The target is a DUF2513 domain-containing protein from Pseudomonadota.

Target sequence: MRRDMDLLRLLLLKLEALHDEAHSIYVYEYEELLIDGYTQDQVAYHLDLAVEAGLIDTGGSGVMNGFMFRRLTWEGHDFVDAVRDDDIWKKTRQGANAAGGFSLELLKDLAKGFIRKKISEHTGVEI

Starting minibinder sequence: MKFKFGYGEPQGVLDFIRERFDSLTEKHFYELRAVLDFSRSEGYASDEIFEEFDELYKEYKERQ

A model of the two together, with the target as the first chain:
């Protein structure tokens, strides 16, 4: 199964939106985390990858045939904040395709670069 | 079935089990135990909570 960075982004955004109380643990059936155009196996696989990458805190060893969720980690928030804007994400994805690379670190760095450029164009200040 | 629990209030898990007892599956008991395990790792769930959980799970198994 190929890693899909569009799916990873959408799952993290969904989990951010679902997190509505600070000191809570959530347990989902995978059916509650489905993203249109993706299979349940793809969703489960990408949630596991996001946990492995340190983007999601599950609060434990996990559960069988379900998803335990505490919160996005600091790194998870940092990534989501960089790629939340659809225009930024489109440019980031296009830049990564042209470079032939799809690492999490490359996408985050590209997205932050486009954000910096957008700020510079709006303010006239180089950052 | 989705769950949401305050991990600082582990009694909420036990109250949920009692309220929903006839609708729970064995999978649900394992999921709810994982929530309590997290609460304990954070310093909120006492041995008494786990003793009560174990009694509820025993009762569930006896009714199967």

Every structure and effect reported here was predicted by computation rather than measured.

In the first trial, binding was evaluated for the binder edit V35→Q, which was predicted to hurt it greatly. V35, on the binder's second helix, had rested against target I25, but the glutamine variant could not be placed reliably on the target. A longer, polar side chain probably suited this hydrophobic contact poorly. The starting design remained the baseline.

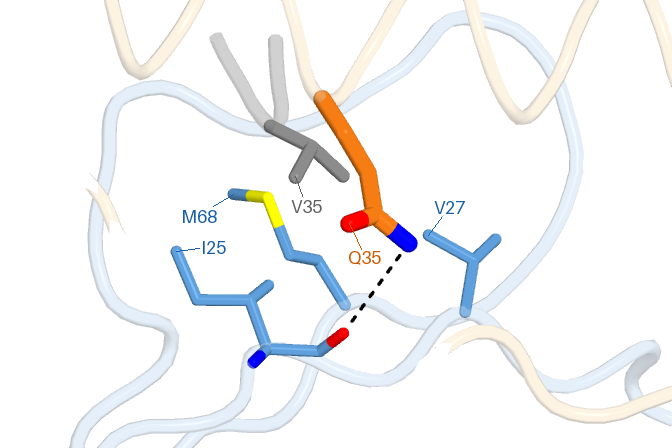
V35→Q near target I25, V27 and M68, with the old side chain in gray, the new one in orange and target residues in blue. The close-ups each come from a single predicted structure, whose polar contacts are dashed; the description keeps to bonds found in a majority of the models.

With G6→N in place, the binder was predicted to bind more tightly, and this variant became the baseline. The glycine, in the binder's strand, had only grazed target H23 and S24, and the asparagine only grazed H23. These contacts did not explain the gain.

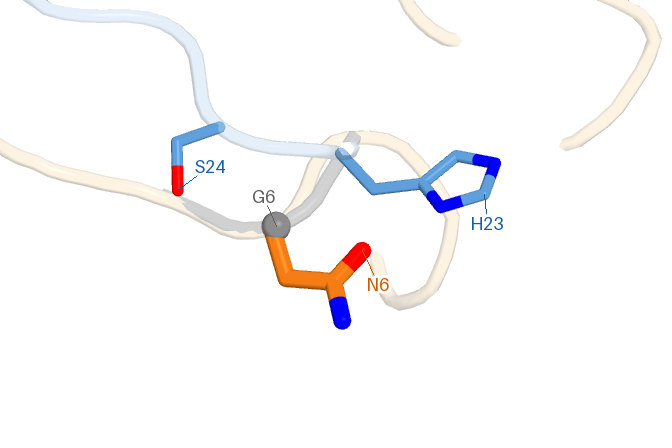
G6→N beside target H23 and S24.

K2→I/G8→R was expected to improve binding, and both loop edits were carried forward. Isoleucine kept the lysine's packing against target Y28 and E32, although a backbone hydrogen bond to E32 disappeared. G8 had made no lasting contact, whereas arginine lay against target H23 and hydrogen-bonded to it. That new contact may have helped, but neither edit was tested alone.

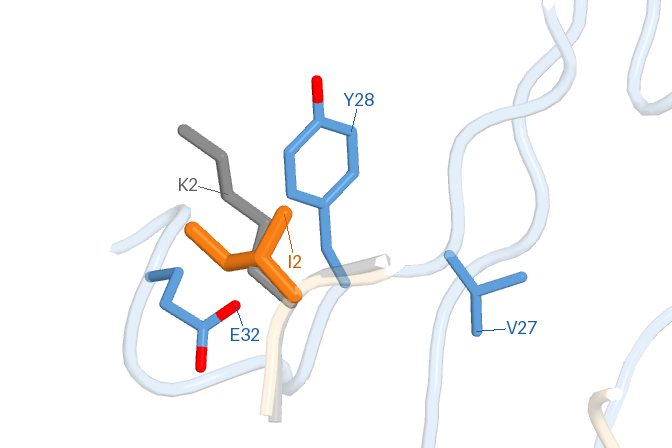
K2→I with target V27, Y28 and E32.

Binding was next evaluated for F3→S, which hurt it in the prediction, so F3 stayed. This strand position kept its backbone hydrogen bond with target V27, but serine lost the ring's packing against that valine. Binder M1 also lost a backbone hydrogen bond to target E29. Serine was probably too small to cover the nonpolar V27 side chain.

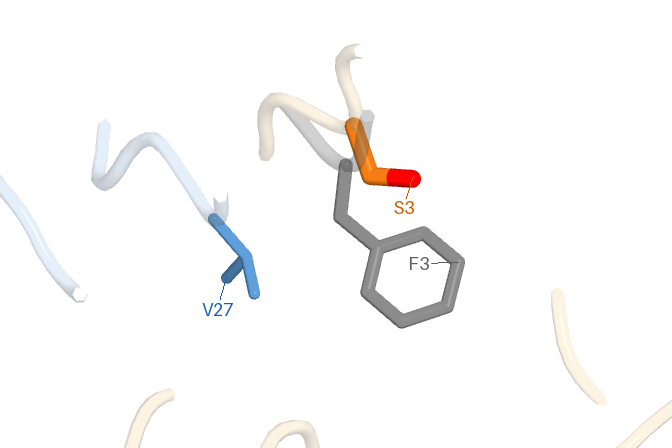
F3→S beside target V27.

Once F3→R was introduced, the binder was predicted to bind about as before, and the baseline stood. Arginine kept both the backbone bond and the packing with target V27, and added a salt bridge to target E29. Meanwhile, binder M1 lost its bond to E29, and binder I2 lost contact with target Y28 and E32. The gains and losses may have cancelled.

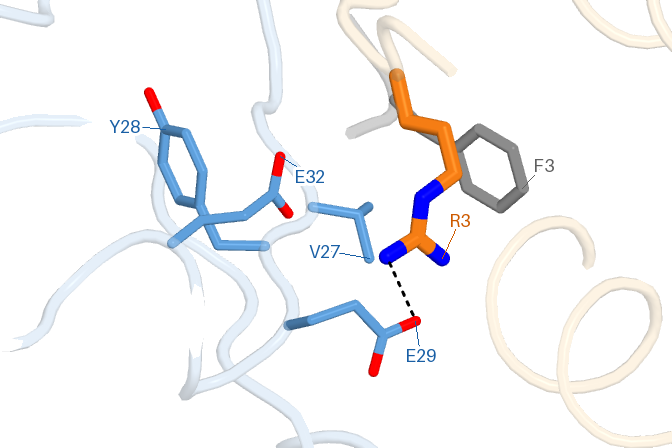
F3→R with target V27, Y28, E29 and E32.

I2→V was expected to leave binding essentially as it was, and I2 was retained. Valine lay against target Y28 and E32 just as isoleucine had, suggesting that the extra carbon of isoleucine contributed little in this loop.

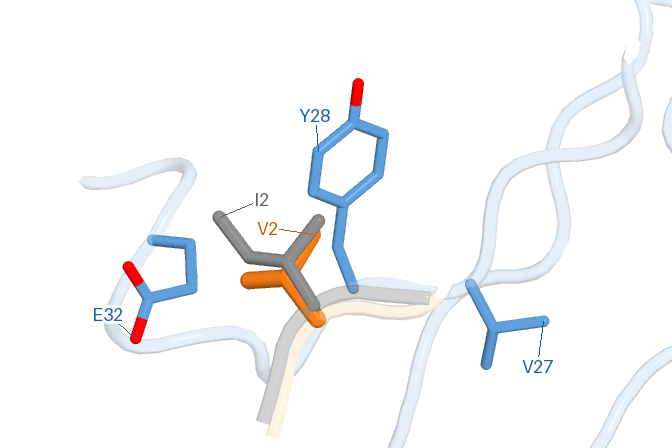
I2→V near target V27, Y28 and E32.

Binding was then computed for A34→F, which hurt it, and the edit was dropped. On the second helix, alanine had touched only target M68. Phenylalanine also reached target S61, G62, V63 and M64, but binder E31 lost contact with V63 and binder M1 lost its bond to target E29. The ring may have crowded this target loop, so that touching more residues did not mean a better fit.

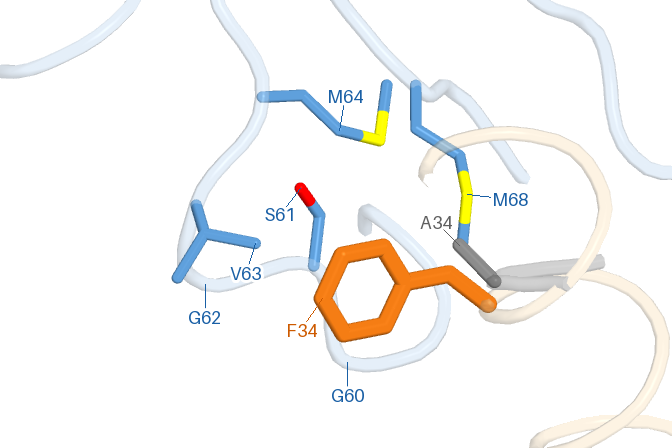
A34→F with target residues G60 to M64 and M68.

With K4→A, the binder was predicted to hold the target more loosely, so K4 stayed. From the strand, lysine had formed salt bridges with target D20 and E21 while lying against E21 and Y26. Alanine kept only the Y26 contact. The likely cost was the loss of a long, positively charged side chain beside an acidic loop.

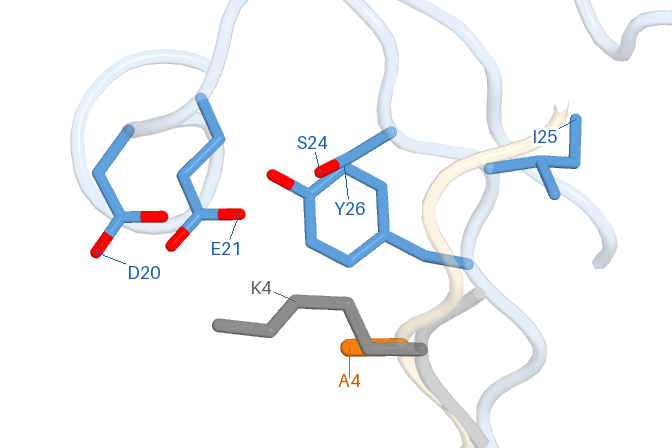
K4→A with target D20, E21, S24, I25 and Y26.

K4→Y was expected to weaken binding greatly and was also set aside. Tyrosine preserved the packing against target E21 and Y26, but not the salt bridges to D20 and E21. Together with the alanine result, this suggested that the position needed charge and that bulk could not replace it.

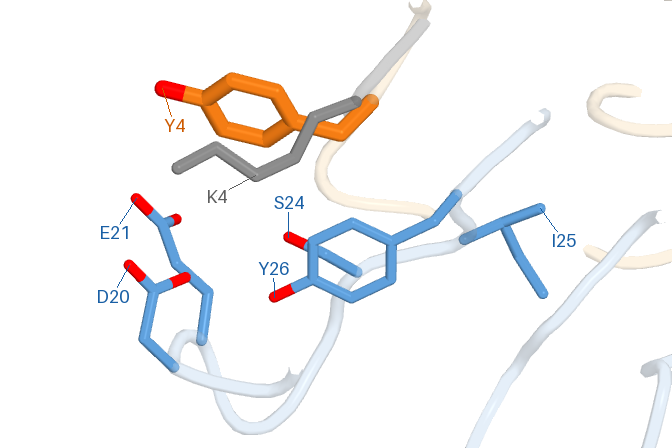
K4→Y with target D20, E21, S24, I25 and Y26.

Binding was evaluated for Y7→G, which was predicted to hurt it, leaving the baseline unchanged. This loop residue still hydrogen-bonded to target H23 backbone to backbone, but the ring's contacts with target H23, S24 and I25 were gone. The lost packing probably mattered, and glycine may also have made the loop more flexible.

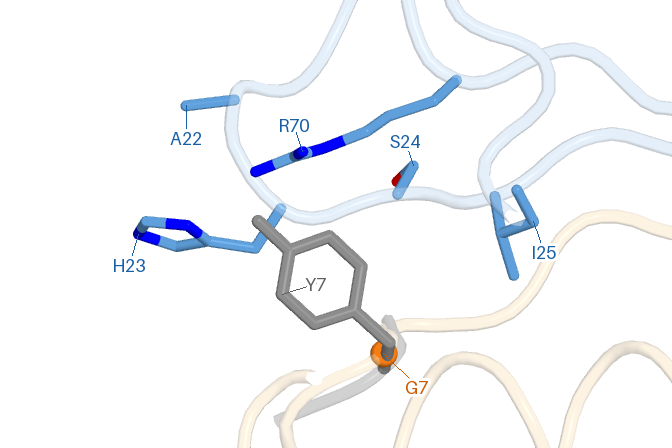
Y7→G beside target A22, H23, S24, I25 and R70.

Once N6→D/E31→K was introduced, the binder was predicted to bind far more loosely, and neither edit was kept. Aspartate, like asparagine, made only glancing contact with target H23. On the second helix, lysine retained the glutamate's packing against target V27 and V63 and gained a salt bridge to target E29, while binder M1 lost its bond to E29. Despite the attractive new charge pair, the variant fell well behind, and the contacts did not reveal which edit was responsible.

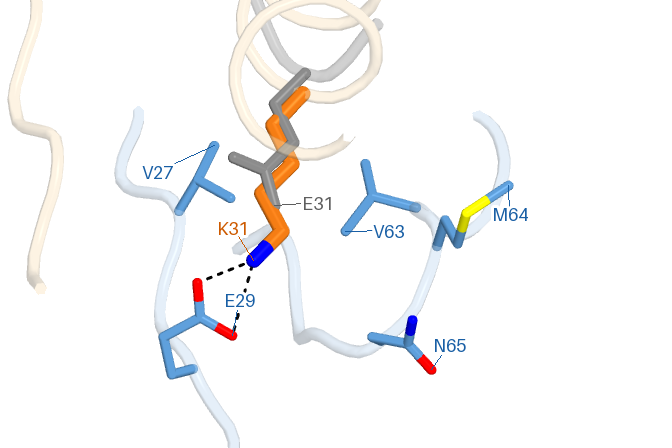
E31→K with target V27, E29, V63, M64 and N65.

F5→Y was expected to weaken binding sharply, so F5 was retained. Both residues made the same backbone hydrogen bond from the strand to target I25, and small contact shifts at binder M1, I2 and K4 did not explain so large a loss. One possibility was that the added hydroxyl sat in nonpolar surroundings without a hydrogen-bonding partner.

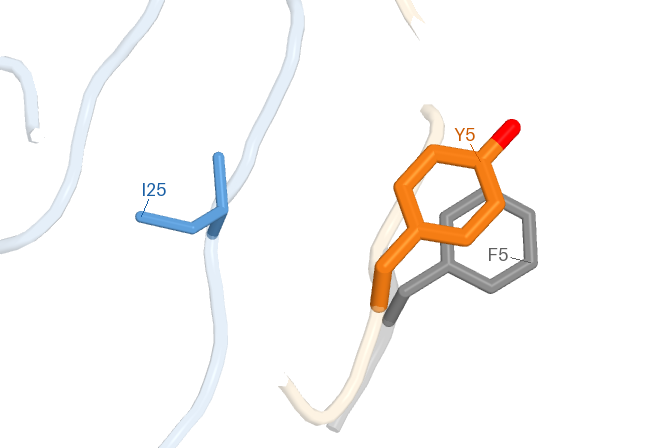
F5→Y beside target I25.

Binding was evaluated for F3→L, which helped it in the prediction and gave a new baseline. Leucine kept the backbone bond and packing with target V27. Elsewhere, binder K4 gained contact with target S24, binder Y7 hydrogen-bonded to target R70, and binder K27 hydrogen-bonded to the backbone of target N65. Binder M1 and I2 lost contacts with target E29 and E32, respectively. Leucine may have covered V27 while letting the binder settle more favorably than the larger ring had.

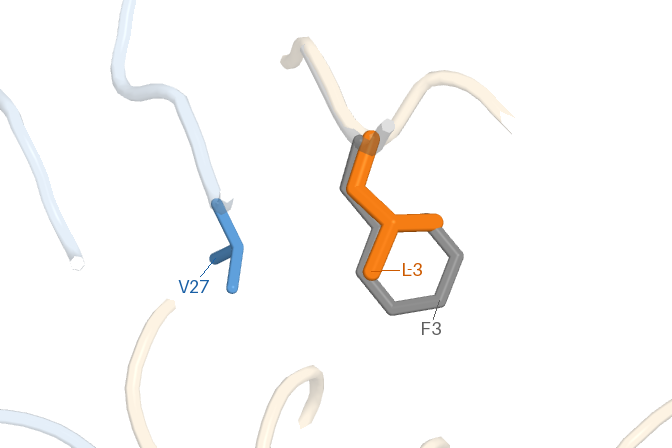
F3→L beside target V27.

With Y7→H/F38→L, the binder was predicted to bind much more loosely, and the pair was discarded. Histidine kept the backbone pairing with target H23, added a further bond to its backbone and still touched H23 and I25, but lost target S24 and the hydrogen bond to target R70. On the second helix, leucine kept the phenylalanine's contacts with target I25 and G59 but no longer reached R70. Both edits thus withdrew from R70, a plausible cause that could not be assigned to either alone.

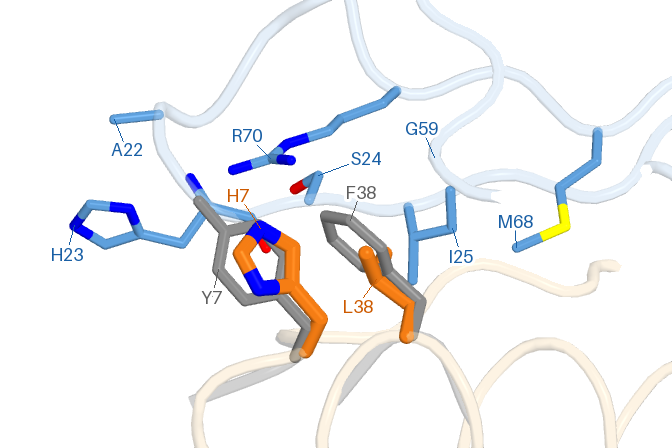
Y7→H/F38→L with target residues including H23, S24, I25, G59 and R70.

V35→L/F38→E was expected to weaken binding greatly, and the baseline stood. V35 had rested on target I25, and F38 on target I25, G59 and R70. Now leucine merely brushed I25 and G59, and glutamate scarcely reached R70, forming no salt bridge despite its opposite charge. Binder K27 lost its bonds to target E29 and N65, while binder M1 and I2 gained contacts along target Y26 to Y28. The binder appeared to have shifted as its helix lost a close hydrophobic fit.

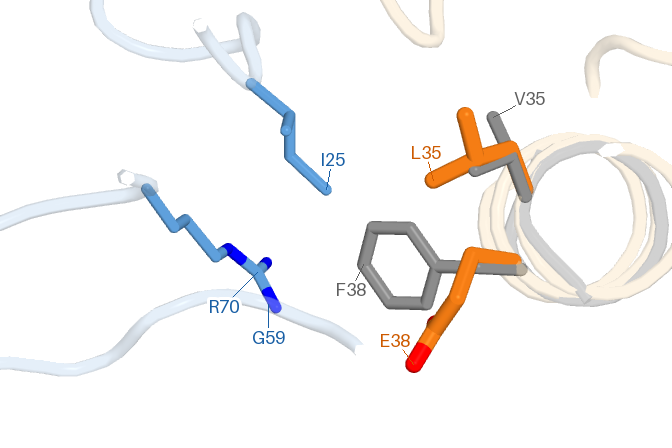
V35→L/F38→E near target I25, G59 and R70, with the old binder laid onto the new pose.

Binding was computed for V35→Y/F38→L, which hurt it severely, and neither edit was kept. No reliable bound arrangement emerged, so the former contacts with target I25, G59 and R70 had nothing to be compared with. Tyrosine may have been too bulky for the valine's place, but its effect could not be separated from removal of the F38 ring.

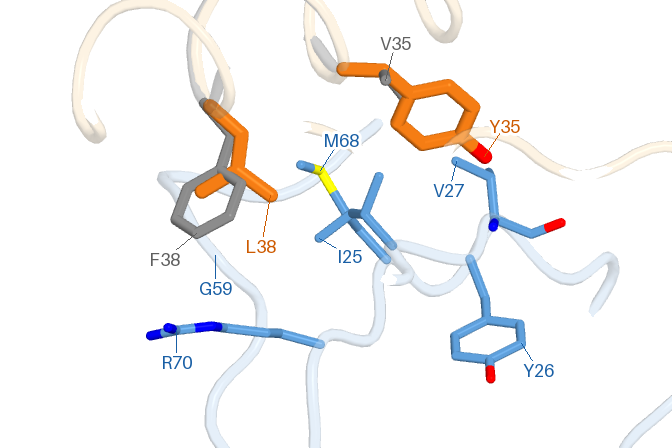
V35→Y/F38→L laid onto the earlier design's pose, near target I25, Y26, V27, G59, M68 and R70.

Once F5→H/K27→R was introduced, the binder was predicted to bind far more loosely, so the baseline was retained. Histidine kept the backbone bond with target I25. On the second helix, arginine reproduced the lysine's salt bridge to target E29 and its hydrogen bond and packing with target N65. Binder K4 and Y7, however, lost their respective contacts with target S24 and R70. A need for a nonpolar ring at position 5 would fit both this result and F5→Y, although the arginine could also have contributed.

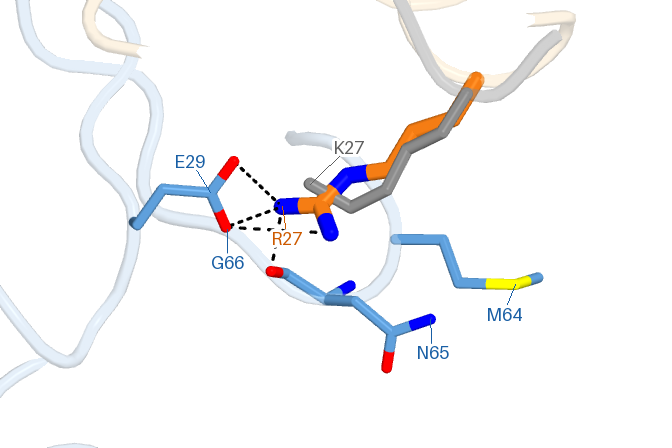
K27→R with target E29, M64, N65 and G66.

Y57→F was expected to leave binding about the same and was not carried forward. Neither residue made lasting contact with the target from this site on the third helix. A salt bridge between binder E42 and target R70 disappeared, apparently at little cost.

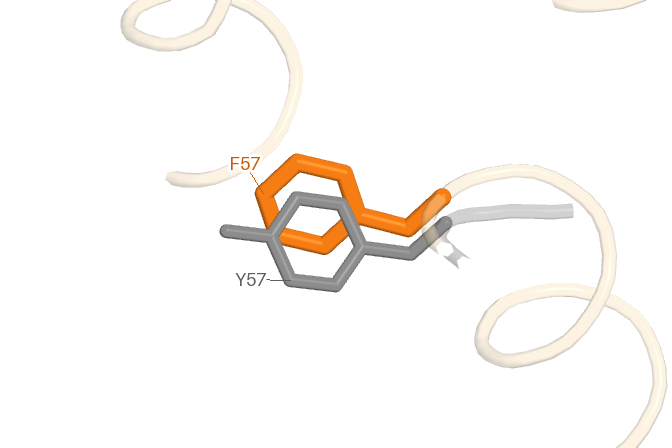
Y57→F, with no target residue close enough to be drawn.

The best design overall carried K2→I/F3→L/G6→N/G8→R. It was predicted to bind far better than the starting design, and its interface was modelled with confidence.

Final sequence: MILKFNYREPQGVLDFIRERFDSLTEKHFYELRAVLDFSRSEGYASDEIFEEFDELYKEYKERQ

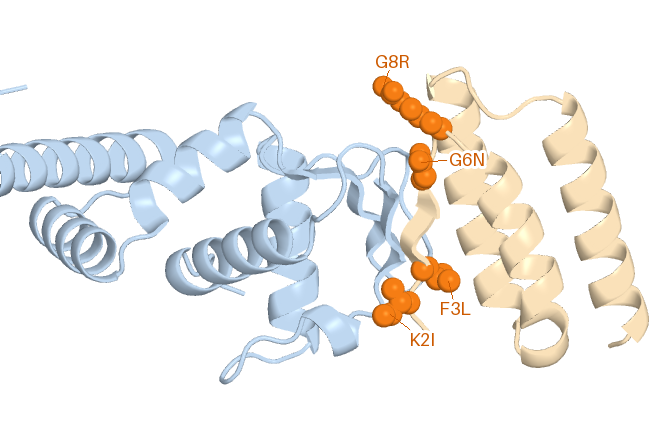
The whole final complex, with the target in pale blue, the binder in pale orange and the side chains that differ from the start as orange spheres.

For this target, the predictions favored a binder whose backbone at positions 3, 5 and 7 paired with target V27, I25 and H23. Those bonds survived several harmful edits, so the side chains mattered too. Position 3 needed enough nonpolar surface to cover target V27, with leucine the best of those tried. Position 4 favored a long, positive side chain facing target D20 and E21, position 5 phenylalanine, and position 7 a tyrosine lying across target H23 to I25 and reaching R70. Asparagine beat glycine at position 6 for unclear reasons, and binder R8, against target H23, was favored together with I2.

On the second helix, the favored design kept small nonpolar residues at A34 and V35, facing target M68 and I25, and an aromatic F38 against target I25, G59 and R70. Binder K27 paired with target E29, and binder E31 lay against target V27 and V63, although positions 27, 31 and 38 were changed only alongside other edits. The predictions argued against a large ring at position 34, glutamine and possibly other larger residues at 35, more polar rings at 5, loss of charge at 4, and very small residues at 3 or 7.